# Nanobody variants against UPF0235 protein NCTC10437_02695

Our target is the bacterial UPF0235 protein NCTC10437_02695.

Target sequence: MADIISVRVKPGSRKGPLVETSADGELTIYVREPAVDGKANAAVIRLLAEHLGVPRSRIELAAGASSRLKRFRVT

Starting nanobody, numbered sequentially: QLQLVESGGGLVQAGGSMRLSCAASGSFFSLFYGWHRQAPGKQRELVAAIFIDATTYDDSVKGRFTISRDNTKNTVYLQMNSLKVEDTAVYYCARRVDVAAPEWDYWGQGTQVTVSS

Backbone model:
Amino acid sequence: MADIISVRVKPGSRKGPLVETSADGELTIYVREPAVDGKANAAVIRLLAEHLGVPRSRIELAAGASSRLKRFRVT
Amino acid sequence: QLQLVESGGGLVQAGGSMRLSCAASGSFFSLFYGWHRQAPGKQRELVAAIFIDATTYDDSVKGRFTISRDNTKNTVYLQMNSLKVEDTAVYYCARRVDVAAPEWDYWGQGTQVTVSS
């Protein structure tokens, strides 16, 4: 069974790398990488995998490839 | 098939403690679980929720109940301390697949908790 999670991405941020989790199901991920051709996306997936304690192969971007609000499938 | 199975309920005296368990079957991975309860004649209400490591509680149970998870056992717990008669209810474990959606989309069968004075 896979979960679908929504992540608000803050690329190019000096706060990064940082994952903020709220109990209402919101996840905000700050990365230092810029929003350029997948660099921020790769960093987000790495941080999300670390935060969840799962291999990166279990995480797939489901929507929002070019958006700050992304949806991931976690298997 | 996905199943959520609650256990640990029963009869307990006021002031006592009880721990409920919610075991998820299969290759179940979920980030968002909630414990709900329904007292006779009342609407089902969210008691506690856990998203990854973030927790929230209904004000009526804050400081007395603790939700936790053990991902290695695929199990969510509700530790209930300082129980009151008004905590008497059927307790249900639920999860959300889409954490952005408002609805809980999988539910267990429930376990009865009865607190006697």

Every structure and outcome here is a model's prediction, and none is an experimental measurement.

## The CDR1 and CDR2 loops

We begin with F29->Y in the binder's CDR1 and Y106->R in its CDR3. Given these changes, the model expects diminished binding. One adds a hydroxyl and the other trades a ring for a positive charge, but neither design is placed reliably on the target, so contacts cannot tell us why. The start remains the current lead.

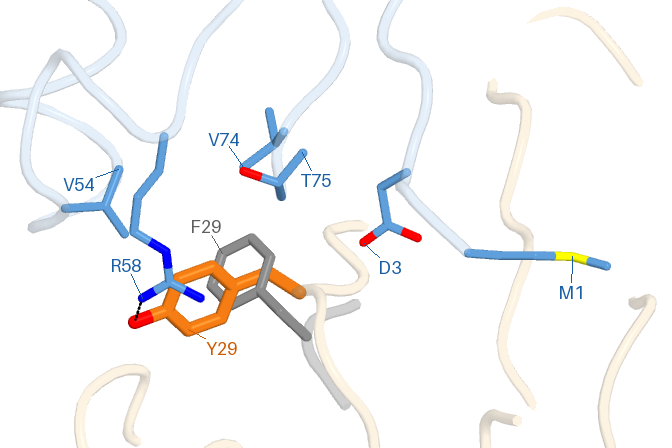
F29->Y near target M1, V54, R58 and V74, with the old side chain gray, the new one orange and target residues blue. Each close-up shows one of several predicted models, with close polar atoms joined by dashes; only those that persist from model to model count as bonds in the text.

Next come S27->M in CDR1, with I52->Y and T55->M in CDR2. Following these changes, predicted binding is reduced. All three side chains grow, but we again have no dependable structure to interpret.

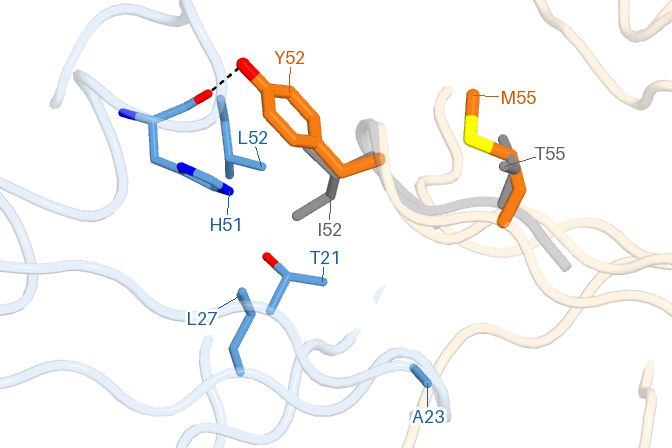
I52->Y and T55->M with target T21, A23, L27, H51 and L52.

Now take F28->T in CDR1. This variant is a far stronger predicted hit, and it becomes the current lead. The nanobody now settles into a definite position, with T28 just grazing target M1. So faint a contact hardly explains the gain; perhaps the bulky phenylalanine keeps the loop from fitting.

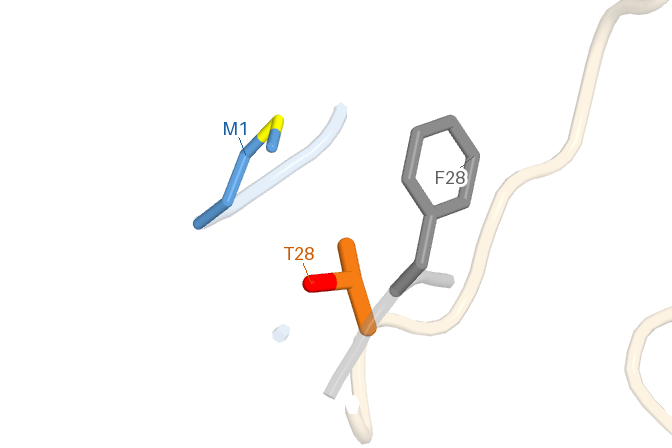
F28->T beside target M1.

## Around target L27 and L52

We evaluate F29->L, F32->M and I52->V together, and the computed call is strongly unfavorable. In the current lead, binder F29 rests on target V54 and V74, binder F32 lies against target D24, and binder I52 nestles among target T21, L27, H51 and L52. The variant cannot be placed reliably. Lost hydrophobic bulk is a plausible cause, though we cannot single out one change.

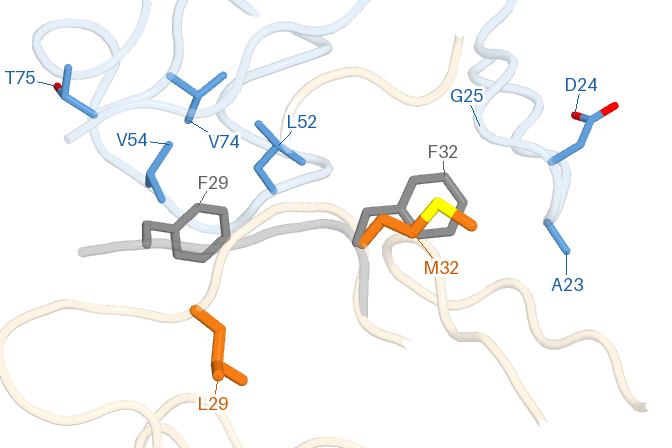
F29->L and F32->M laid onto the earlier design's pose, near target D24, G25, V54 and V74.

What about F51->N in CDR2? Given this change, the model expects greatly diminished binding. The phenylalanine ring covers target I5, T21, A23, G25 and L27, a largely nonpolar patch. Small, polar asparagine probably cannot do that job, and the binder's position becomes uncertain.

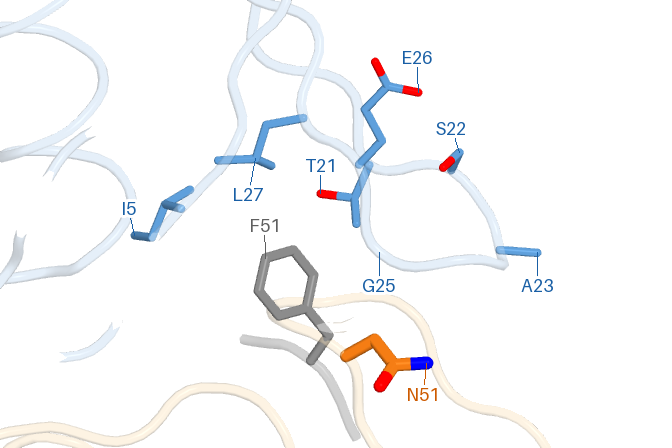
F51->N among target I5, T21, A23, G25 and L27.

At the same position we try F51->Y. Following this change, predicted binding is sharply reduced, and the placement is again unreliable. Tyrosine keeps the ring and adds only a hydroxyl, which suggests that the patch around target L27 lacks either the room or a hydrogen-bond partner for it.

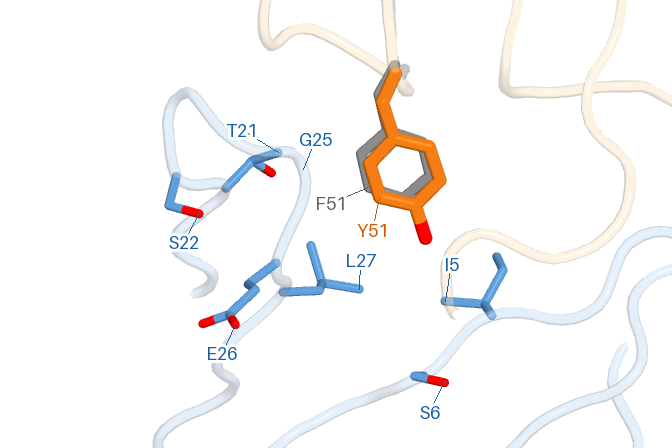
F51->Y among target I5, S6, T21, G25 and L27.

Now T55->M appears alone. The variant is a comparable predicted hit to the current lead, so we keep threonine. Either side chain only brushes target A23, and the longer methionine seems to find nothing more to hold.

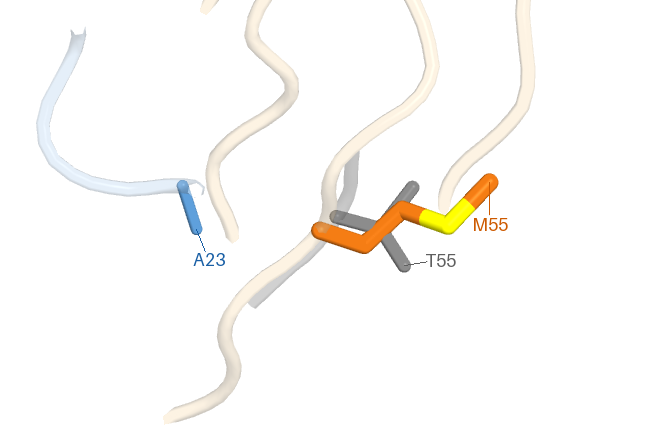
T55->M beside target A23.

Back in CDR1 we evaluate L31->K, and the computed call is strongly unfavorable. The leucine lies against target D3 and L52, and its backbone hydrogen-bonds to that aspartate. With lysine, no clear arrangement emerges. Although an acid is nearby, the position probably needs a hydrophobic side chain against the target's leucine.

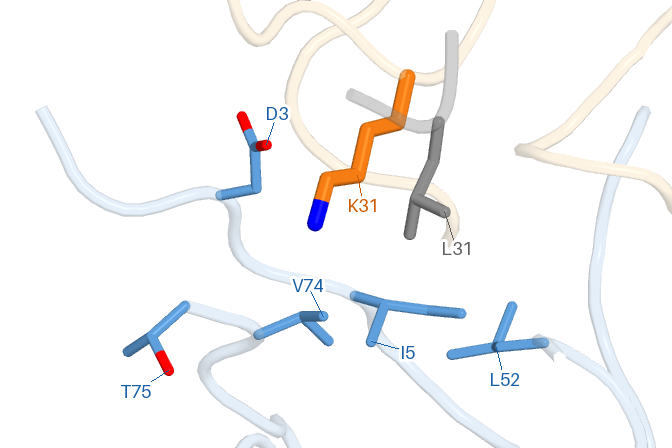
L31->K with target D3, I5, L52 and V74.

The next variant combines S30->K, L31->M and F51->T. Given these changes, the model expects much weaker binding and cannot settle on a placement. Binder S30 only skims target D3, whereas binder L31 and F51 make substantial contacts. The earlier variants at 51 make the missing ring a suspect, but this one does not isolate it.

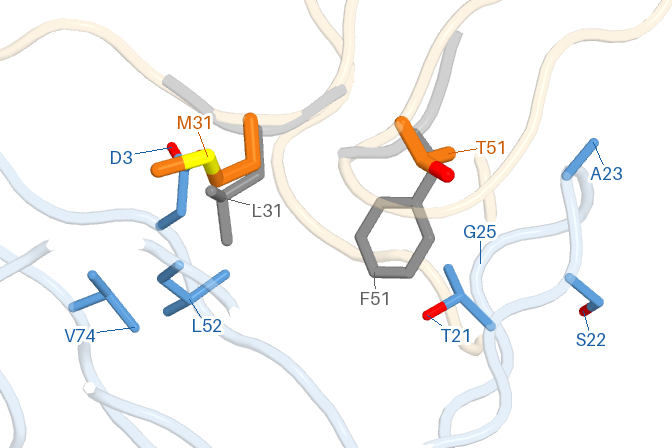
F51->T and L31->M laid onto the earlier design's pose, near target D3, T21, A23, G25 and L52.

## Around target D24, R71 and H51

We turn to T56->K in CDR2. Following this change, predicted binding is enhanced. Threonine touches target A23; lysine keeps that contact and adds a salt bridge to target D24. Its long hydrocarbon stem and charged tip seem well matched to an alanine beside an acid. K56 joins T28 in the current lead.

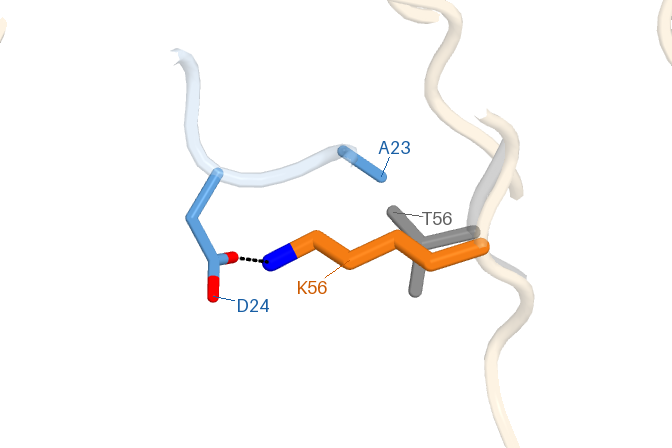
T56->K with target A23 and D24.

In CDR3, consider D98->Q. This variant is a weaker predicted hit than the current lead. The aspartate sits against target I4 and forms a salt bridge with target R71, while neutral glutamine loses the bridge and scarcely reaches the isoleucine. Binder F29 gains contact with target L52, apparently too little to compensate.

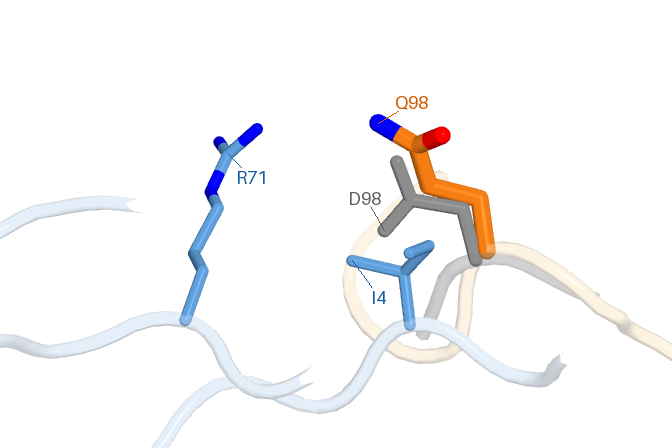
D98->Q with target I4 and R71.

We evaluate D53->Y in CDR2, and the computed call is unfavorable. The aspartate makes glancing contact with target T21 and H51, and tyrosine grazes only the histidine. The ring gains no real packing, but these faint contacts leave the decline largely unexplained.

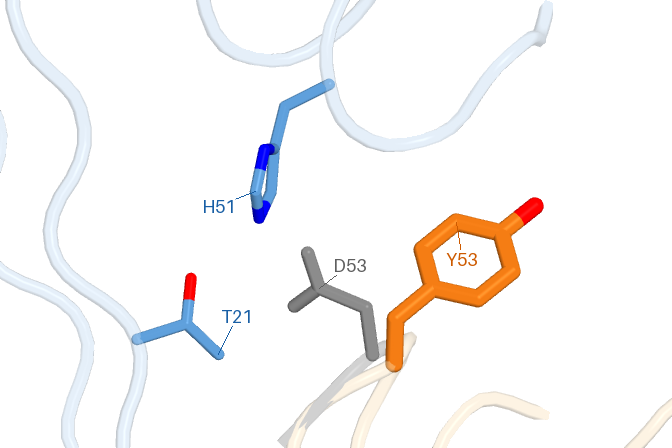
D53->Y with target T21 and H51.

## The target's terminal strands and their neighbors

Now three CDR1 changes arrive together: F29->H, S30->M and L31->W. Given these, the model expects improved binding, and all three enter the current lead. Binder residue 29 moves from target V54 to target T75, hydrogen-bonding to its backbone. Binder residue 30 gives up its light touch on target D3 and has no lasting partner.

Binder W31 lacks leucine's backbone hydrogen bond but spreads beyond target D3 and L52 to I5, V54 and V74. Elsewhere, binder L2 meets target M1, binder F32 shifts from target D24 and G25 to D3 and I5, and binder F51 leaves target I5. Tryptophan's broad hydrophobic coverage is an attractive explanation, though the credit belongs to the set.

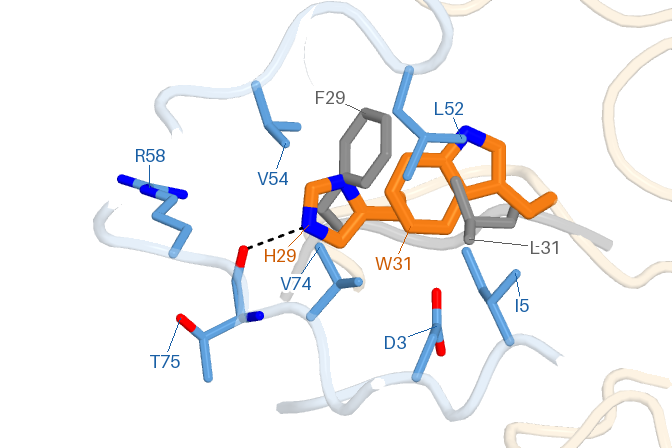
L31->W and F29->H with target D3, I5, L52, V54, V74 and T75.

Next is H29->F. Following this change, predicted binding is sharply reduced. Phenylalanine lies against target V54, R58 and T75 but cannot make histidine's hydrogen bond. Binder T28 also loses a hydrogen bond to the backbone of target M1, and binder W31 loses target I5 and V54. In this version of the loop, the ring may compete with the tryptophan for space.

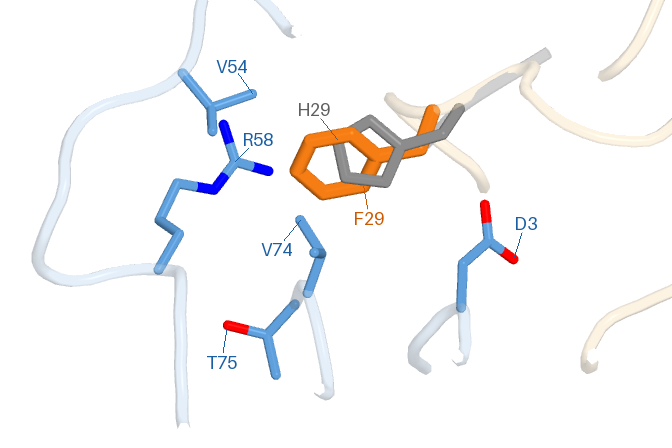
H29->F with target V54, R58, V74 and T75.

Then we try F32->Y. The variant is a far weaker predicted hit than the current lead. Phenylalanine rests against target D3 and I5, whereas tyrosine merely brushes target G25, and binder V99 loses contact with target S6. As at binder position 51, an added hydroxyl seems hard to accommodate.

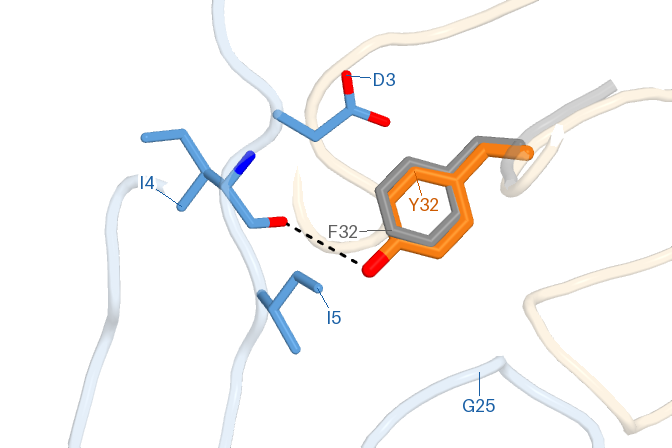
F32->Y with target D3, I4, I5 and G25.

We evaluate A54->L in CDR2 with R95->L and V97->H in CDR3, and the computed call is strongly unfavorable. In the current lead, binder A54 sits against target T21, and binder R95 and V97 both touch target M1. The arginine also forms a salt bridge with target D3, while the valine pairs backbone to backbone with target I4. The variant has no reliable placement. Crowding, the lost charge or disturbed strand pairing could each contribute.

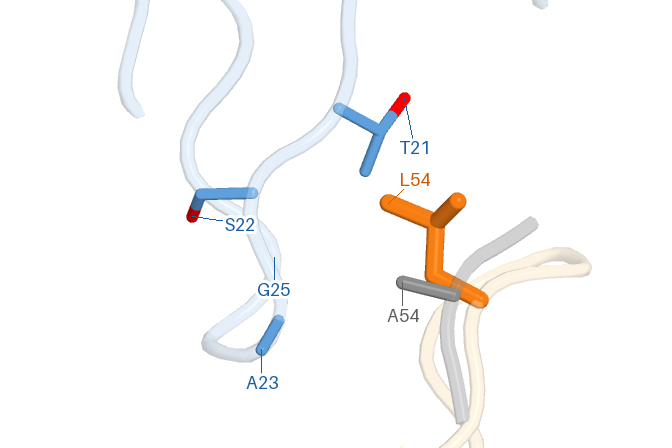
A54->L laid onto the earlier design's pose, near target T21, S22, A23 and G25.

Now we pair H29->F with M30->G. Given these changes, the model expects improved binding, and both enter the current lead. Binder residue 29 gives up target T75 and holds no steady contact, while G30, unlike methionine, grazes target D3. Binder W31 gains a hydrogen bond to the backbone of target L52, and binder F32 trades target D3 for D24 and G25.

As with H29->F alone, binder T28 loses its bond to target M1 and binder W31 loses target I5, but here the tryptophan keeps target V54. The two variants differ only at position 30, so glycine makes the difference when F29 is present, perhaps by letting the loop bend around the tryptophan.

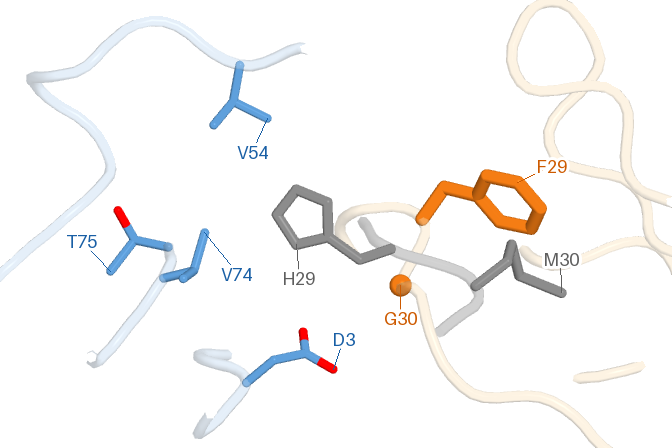
H29->F and M30->G with target D3, V54, V74 and T75.

## The whole interface

That variant is the best of the series, with far better predicted binding than the start. It carries F28->T, S30->G, L31->W and T56->K, and its interface is modelled with confidence.

Final sequence: QLQLVESGGGLVQAGGSMRLSCAASGSTFGWFYGWHRQAPGKQRELVAAIFIDATKYDDSVKGRFTISRDNTKNTVYLQMNSLKVEDTAVYYCARRVDVAAPEWDYWGQGTQVTVSS

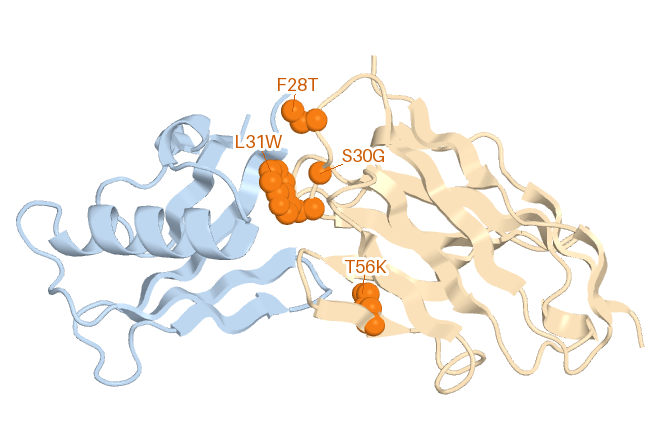
The final complex, with the target pale blue, the binder pale orange and side chains that differ from the start as orange spheres.

So what does this target want? The predictions favor a hydrophobic center: binder W31 over target L52, V54 and V74, binder F51 and I52 around target T21 and L27, and binder F32 beside target D24 and G25. They favor complementary charges around it, with binder K56, R95 and D98 facing target D24, D3 and R71, respectively. Binder V97 and V99 add backbone hydrogen bonds to target I4, although R95, V97, I52 and W31 are changed only in combinations, and V99 never.

In CDR1, the predictions prefer threonine to phenylalanine at 28, and glycine to methionine at 30 when 29 is phenylalanine. They argue against tyrosine at binder positions 32, 51 or 53, a small polar residue at 51, lysine at 31, and removing the negative charge at 98.